A proline set within a helix is the most distinctive residue of this site on a bacterial GNAT family N-acetyltransferase. A methionine and several charged side chains share the helical part of the site, and the rest is largely glycine-containing strands. Nothing here is measured in the lab: structures and binding effects alike are computed predictions.

The target's sequence is: MKAQPIHTIRLILIPFTLEITKTLMAGDTSILQQLGLQLTPYWPDQEAIDTFPKIIHNLEKVPEPNGFESYMVVHRHSMTVIGDAGFKGLPNTEGEVDLGYAIITQAQKNGYGLEVAQGLVNWAFQQTNVKAVTARCLLANVASARVLERLGMQQVSSDAELIRWKLPKPVTQATIK

The starting design, a 71-residue minibinder, is: MSAAAELMLELIEMQRKSNDPEIAREIRRGIFRLQDRYGKGDPEVQRLMKAFIEAEAKRLDEHGWAWRFNA

A model of the two together, with the target as the first chain:
């Protein structure tokens, strides 16, 4: 299976590749222009850059991106990157995929976090090996907890720093086909 | 060990010892530039880079990395 862009009303989620991530990590943003994206001074931000080694690690485990990795969050109208989002790998033995996202400060409070997370959940539930989406969010992060609640996720456990959330795949009606 | 691999190993050690996130970030950029320039023809550079990425991914996981949630 090969990763494809995911579309929402205002956003395009474009899969990272090893080439894109390594080139950005080396400080070369011209690769974004080669993809038809407009540069801004706001992305990649320091927080995104600090996570690129994890994105590279996840991509090195697979022969090509399969959709259960990371995406650039592109604002469709401006064609600029406003964040990153995705999963922390293939479904585990229980069929769970772990969701995350980050929207740059300048684009926050526009509902993009919920929109990107909903788009990823919808995509994940189309995959036959997925039984649930999980997320881990800091106890102190009330804004993200509200996003996860609005997605319909349920709190399933917590520790000293994190709350774990889970959204089981909805029951689908059997098809005659 | 090649000169590129020796330099990469030194940069990896410097990055690991750094207490300043901005300095560590610049060192990581240098590590990636060495890989970009010399990695294709140098198995030692490739091995060091693979180990570096695995170590960084583990550190990020151990940090209690809940993917950055900011709405």
């Amino acid at each position: 299976m090969k990763a494809q862009p995911i579309h929402t009303i205002r956003l395009i989620l474009i899969p990272f590749t090893l080439e894109i991530t390594k080139t950005l990590m080396a400080g070369d943003t011209s690769i974004l222009q080669q993809l038809g994206l407009q540069l801004t001074p706001y992305w990649p931000d320091q927080e995104a850059i600090d996570t690129f080694p994890k994105i590279i690690h996840n991509l090195e485990k697979v022969p090509e991106p399969n959709g259960f990795e990371s995406y650039m969050v592109v604002h469709r109208h401006s064609m600029t990157v406003i964040g990153d989002a995705g999963f922390k790998g293939l479904p585990n033995t229980e069929g769970e995929v772990d969701l995350g996202y980050a929207i740059i400060t300048q684009a926050q409070k526009n509902g993009y976090g919920l929109e990107v997370a909903q788009g990823l959940v919808n995509w994940a539930f189309q995959q036959t090996n997925v039984k649930a989406v999980t997320a881990r969010c800091l106890l102190a992060n009330v804004a993200s907890a509200r996003v996860l609640e609005r997605l319909g996720m349920q709190q399933v456990s917590s520790d000293a720093e994190l709350i774990r959330w889970k959204l089981p795949k909805p029951v689908t009606q059997a098809t005659i086909k | 060990m090649s000169a590129a691999a020796e330099l990469m190993l030194e940069l990896i050690e410097m990055q690991r010892k750094s207490n300043d996130p901005e300095i560590a970030r610049e060192i990581r950029r240098g590590i990636f530039r060495l890989q970009d320039r010399y990695g294709k023809g140098d198995p030692e550079v490739q091995r060091l880079m693979k180990a570096f990425i695995e170590a960084e991914a583990k550190r990020l996981d151990e940090h209690g990395w809940a993917w950055r949630f900011n709405a």

The binder lays its second and third helices against the target's helices around Met25 and Pro53, while its C-terminal tail reaches across to the strands. Every substitution is made in the binder, and each mutant is built on and compared with the best design so far, the incumbent.

What does R28Q+R33K+F69V+N70D do to the starting design? Predicted affinity decreases. The binder's Phe69 lies against the target's Gly100, Tyr101, Arg136, Cys137 and Ser144, whereas the smaller valine only grazes the surface. Gln28 gives up a salt bridge to the target's Asp50, and Lys33 and Asp70 lose hydrogen bonds to the target's backbone, although Asp70 finds another partner in the target's Ser144. Any of these losses could contribute.

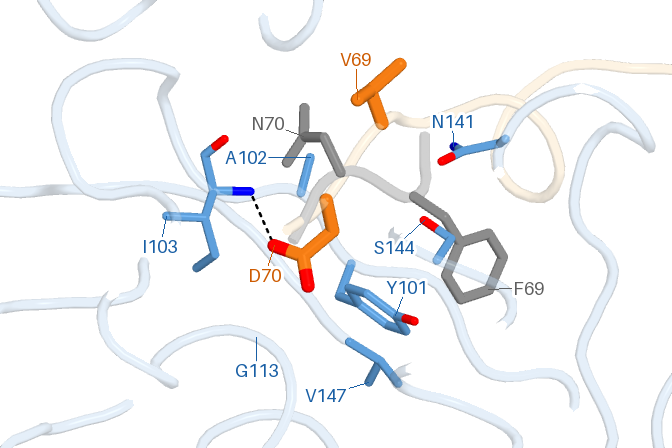
F69V and N70D near the target's Tyr101, Asn141 and Ser144, with old side chains in gray, new ones in orange and target residues in blue. Each close-up shows one of several predicted models, with close polar atoms joined by dashes; the discussion ignores those that don't recur across predictions.

How does R47V+F69W+N70Q fare? It comes out ahead in the prediction and becomes the incumbent. Tryptophan keeps most of the phenylalanine's contacts, extends to the target's Leu99, Ala135 and Leu148, and hydrogen-bonds to the backbone of Arg136. Gln70 trades a hydrogen bond with the target's Ile103 for one with Ser144, while position 47 has no steady contact either way. The larger ring, with its NH donor, is the likeliest explanation, though it is not tested alone.

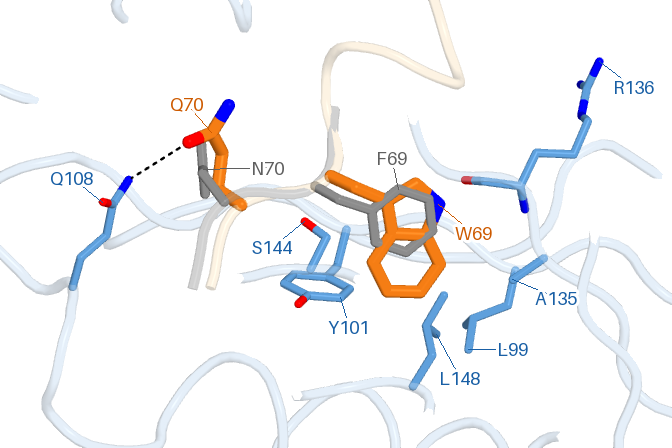
F69W and N70Q among the target's Leu99, Tyr101, Arg136 and Leu148.

What happens with F32M+F52W+L60M? The mutant falls behind in the prediction. Trp52 adds the target's Met25 to its contact with Pro53, and Met60 adds Thr51 to Lys54. But Met32 loses the phenylalanine's contact with the target's Ala26, and the binder's Arg28 slips off Met25. A flexible methionine may cover this patch less well than a flat ring.

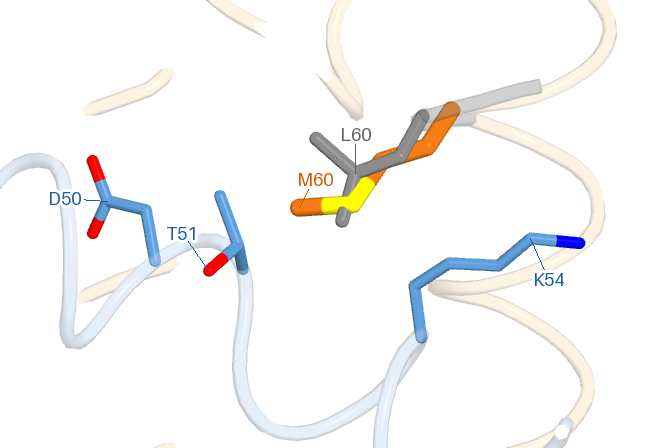
L60M beside the target's Asp50, Thr51 and Lys54.

Where does I53W+W65Y+A71Y land? Predicted affinity decreases sharply. The binder's Ile53 nestles against the target's Pro53, Ile56 and His57; tryptophan leaves His57 and spreads toward Lys22, Met25 and Glu60. Tyr65 keeps the old contacts, but Tyr71 loses alanine's packing on the target's Ala143 and settles nowhere. Bulk may be awkward at 53, 71 or both.

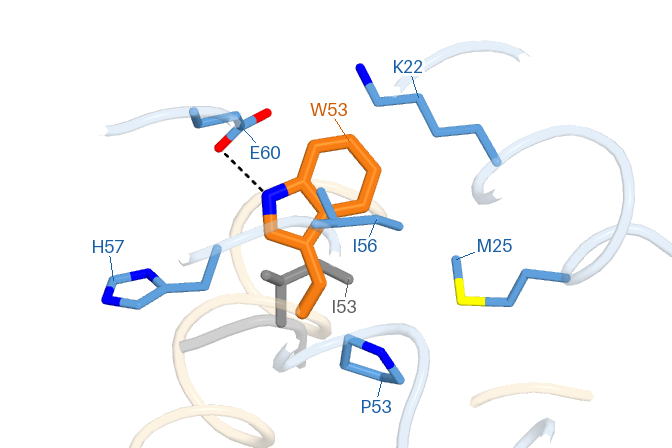
I53W with the target's Met25, Pro53, Ile56 and His57.

What about P21G+F32W+E54R+A57Q? Predicted affinity goes down, and the binder shifts on the target. Trp32 and Gln57 hydrogen-bond to the backbone of the target's Met25 and Pro53, respectively, and Arg54 pairs with its Glu60. Meanwhile the binder's Phe52 leaves Pro53, Ile53 leaves His57, and Gly21 has no steady contact. The new polar bonds apparently do not repay the disturbed packing.

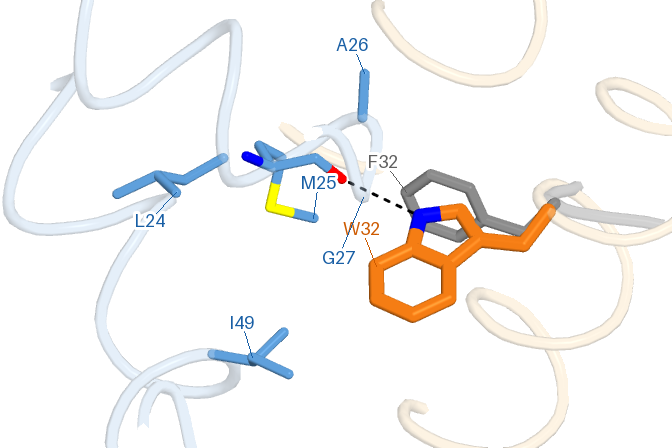
F32W near the target's Met25, Ala26 and Ile49, with the old binder laid onto the new pose.

Does P21Q+R68K+A71G make a difference? Predicted affinity is essentially unchanged, so the incumbent stays. Lys68 preserves arginine's salt bridge to the target's Asp84 and hydrogen-bonds to Thr51, but lets go of Glu47 and Ala48. Gln21 gains a hydrogen bond to the target's Asp50, while Gly71 loses Ala143. Gains and losses may cancel, or the positive charge may be what counts most at 68.

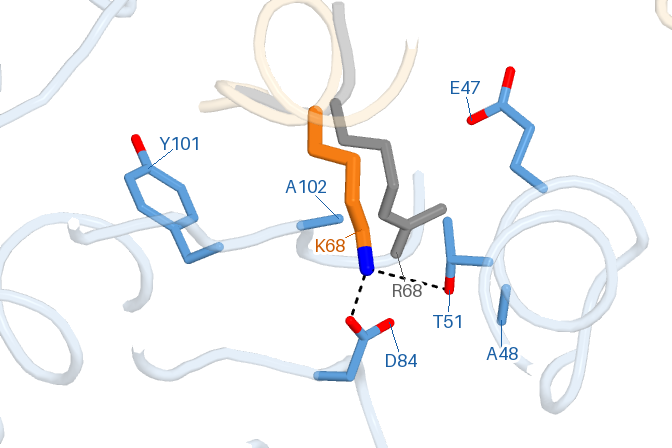
R68K among the target's Glu47, Thr51, Asp84 and Ala102.

What comes of A57W+W65Q+A66W? This mutant finishes far behind in the prediction. Gln65 gives up tryptophan's packing on the target's Lys54 and Lys88, whose long side chains suit an aromatic face. Trp66 takes over those lysines, and Trp57 touches the same residues as alanine did. However, the binder moves, breaking its Asp61 salt bridge to the target's Lys54 and pulling Phe52 off Pro53, which may be the real cost.

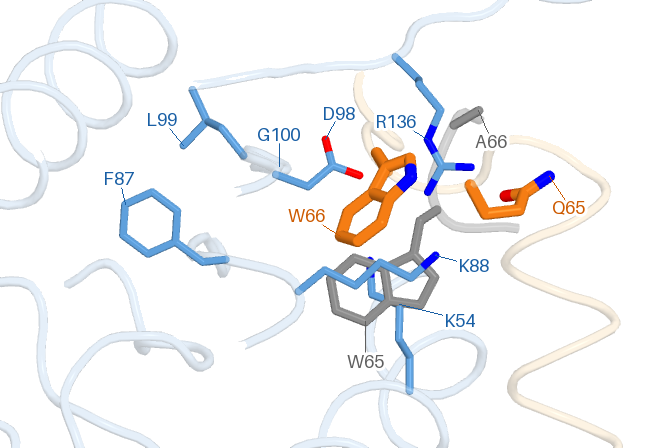
A66W and W65Q near the target's Lys54, Phe87 and Lys88.

How does the prediction treat R25Q+W65Q+Q70P? The mutant comes out behind. Neutral Gln25 still touches the target's Gln46 but cannot keep the salt bridge to Asp50. Gln65 abandons the target's lysines for Cys137 and Leu138. Pro70, which has no backbone NH, loses the hydrogen bond to the target's Ser144 and rests on Ile103 instead.

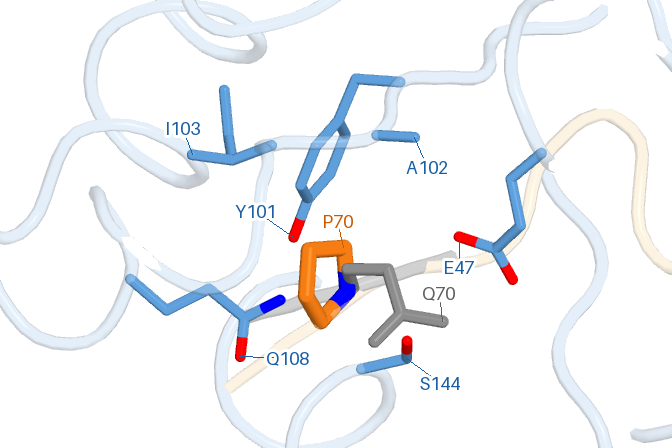
Q70P near the target's Ala102, Ile103 and Ser144.

What is the effect of R28Y+M49V+I53F+L60E? Predicted affinity drops steeply, and no reliable pose emerges, so the new contacts are unknown. In the incumbent, Arg28 lies on the target's Met25 and Ile49 and hydrogen-bonds to Gln46, Ile53 sits on Pro53, and Leu60 touches Lys54. Changing these together may remove too much of what positions the helices.

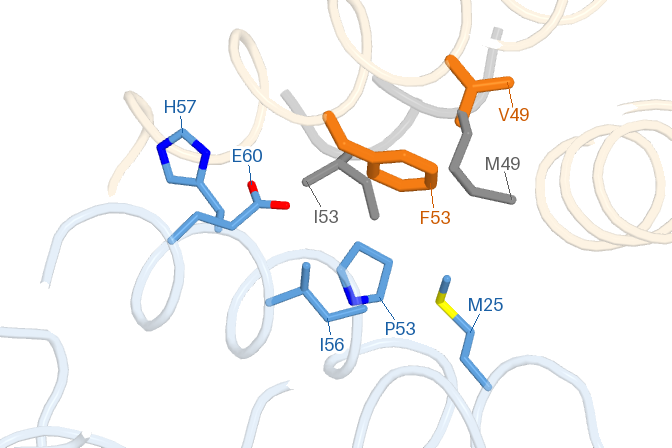
I53F and M49V near the target's Met25, Pro53 and His57, with the mutant laid onto the earlier design's pose.

And R25G+F52V+R68Y+W69E? It trails by a wide margin in the prediction, also without a trustworthy pose. The substitutions remove the arginines that pair with the target's Asp50 and Asp84, along with the ring on its Pro53. They also put a negative charge where tryptophan meets largely nonpolar residues. Each is a plausible cause, and they cannot be separated.

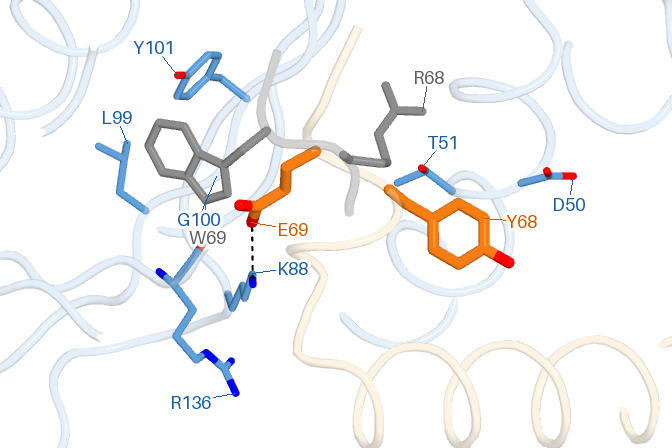
W69E and R68Y with the target's Thr51, Leu99, Gly100 and Tyr101.

What does R28Q+F32A+M49L bring? A decrease in predicted affinity. Ala32 no longer reaches the target's Met25 or Ala26, and Gln28 keeps Met25 but loses Ile49 and the hydrogen bond to Gln46. Leu49, like the methionine before it, only brushes the target. Thinner coverage of the patch around the target's Met25 is the natural reading.

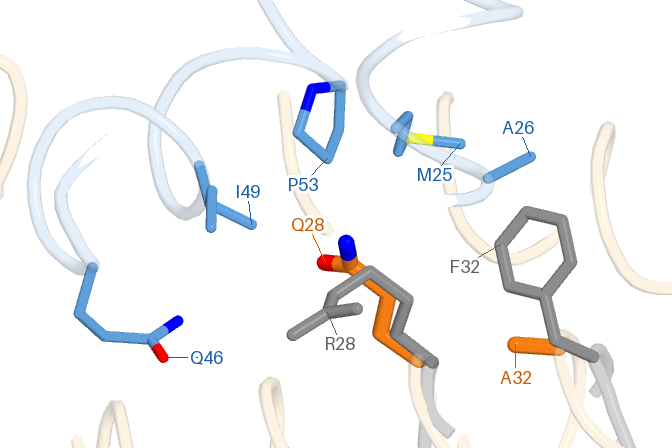
R28Q and F32A near the target's Met25, Ala26, Gln46 and Ile49.

How does Q15A+S18E+G30A+W67G compare? Predicted affinity increases, and this mutant takes over as the incumbent. Positions 15, 18 and 30 have no steady contact before or after, and Gly67 all but loses tryptophan's contact with the target's Leu138, so these contacts do not explain the gain. Alanine may steady the helix at 30, and glycine may free the tail. The tail does sit differently: Trp69 now hydrogen-bonds to the target's Asp84 and lies along Ala85 and Gly86, while Arg68 pairs with the target's Asp45, Glu47 and Asp84.

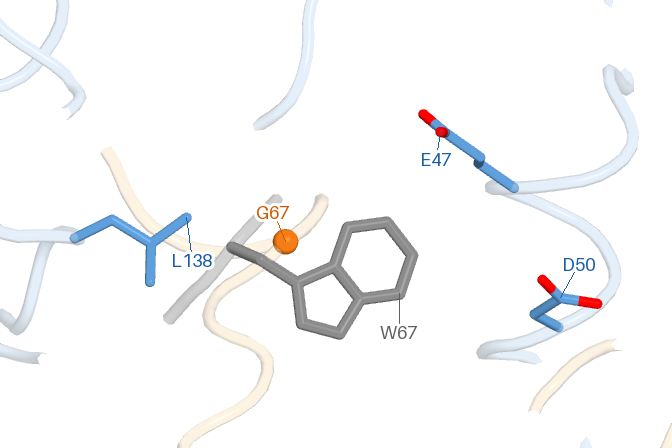
W67G with the target's Glu47, Asp50 and Leu138.

What follows from P21R+R28M+F52H? The mutant comes out well behind in the prediction, even though Arg21 forms a new salt bridge to the target's Asp50. Met28 retains the target's Met25 but loses Ile49, and the more polar His52 loses phenylalanine's contact with Pro53. An added charge pair seems a poor trade for that nonpolar packing.

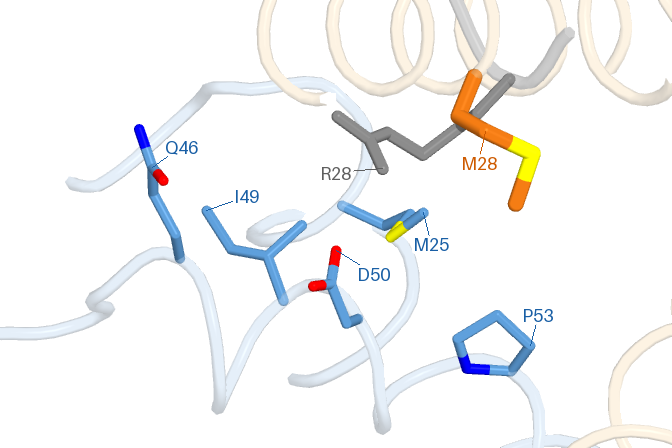
R28M near the target's Met25, Gln46 and Ile49.

Where does R25Q+R28V+L60F+A71L leave things? Predicted affinity falls a long way. Phe60 packs against the target's Thr51 and Lys54, and Leu71 moves from Leu148 to Tyr101 and Cys137, gaining backbone hydrogen bonds. But Gln25 loses the salt bridge to the target's Asp50, and the short Val28 hardly reaches Met25. Losing both arginines probably outweighs the gains.

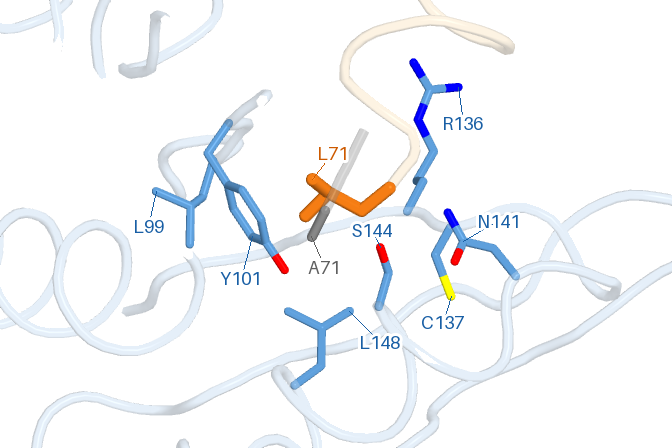
A71L among the target's Tyr101, Arg136, Cys137 and Leu148.

What does R25Y+F52Y+E54S+L60A do? It brings a large decrease in predicted affinity. Tyr52 stays on the target's Pro53, Ser54 is as peripheral as the glutamate was, and Ala60 touches the target's Lys54. The clearest loss is at 25, where tyrosine cannot replace the salt bridge to the target's Asp50 and only skims Gln46.

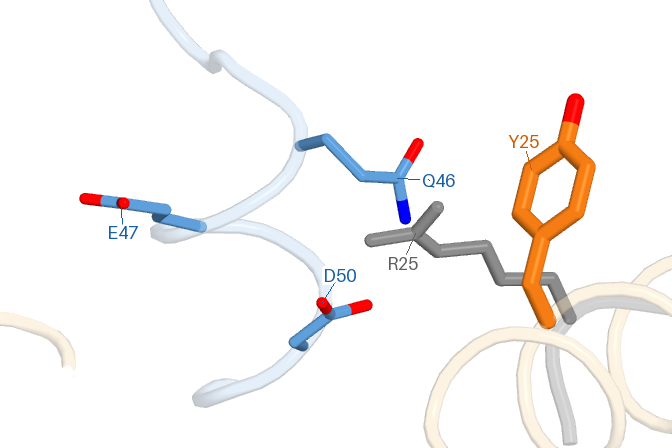
R25Y beside the target's Gln46, Glu47 and Asp50.

The best design overall therefore carries R47V+F69W+N70Q and Q15A+S18E+G30A+W67G. It comes out far ahead of the start in the prediction, with a confidently modelled interface.

Its sequence is: MSAAAELMLELIEMARKENDPEIAREIRRAIFRLQDRYGKGDPEVQVLMKAFIEAEAKRLDEHGWAGRWQA

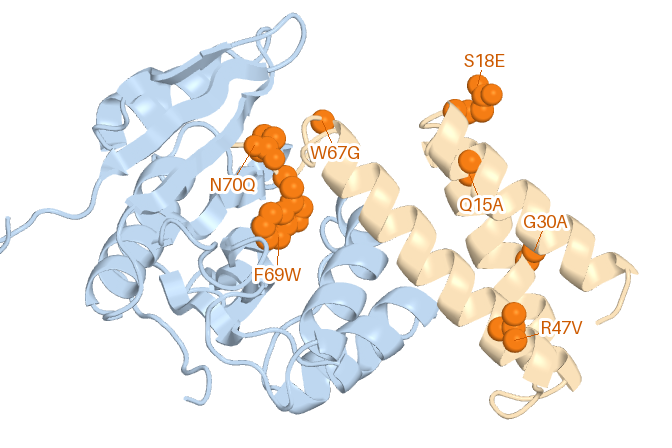
The final complex, with the target in pale blue, the binder in pale orange and side chains that differ from the start as orange spheres.

What does this target want from a binder? Because substitutions always come in groups, the lessons for single positions are inferences. On the binder's second helix, the predictions favor Arg25 paired with the target's Asp50, the long Arg28 across Met25 and Ile49, and Phe32 over Met25 and Ala26. On the third helix, they favor Phe52 and Ile53 against the target's Pro53, a small Ala57 beside His57, and Asp61 paired with Lys54.

In the binder's tail, the predictions favor Trp65 against the target's Lys54 and Lys88, a positive charge at 68 facing the acidic group around Asp84, and a large aromatic at 69, preferably tryptophan, against the strands near Gly86 and Gly100. Position 67 can do without a side chain. The changes to avoid are removing the arginines at 25 and 28, shrinking 32 or 69, adding bulk at 53, 57 or 71, and buying new polar contacts at the expense of the packing around the target's Met25 and Pro53.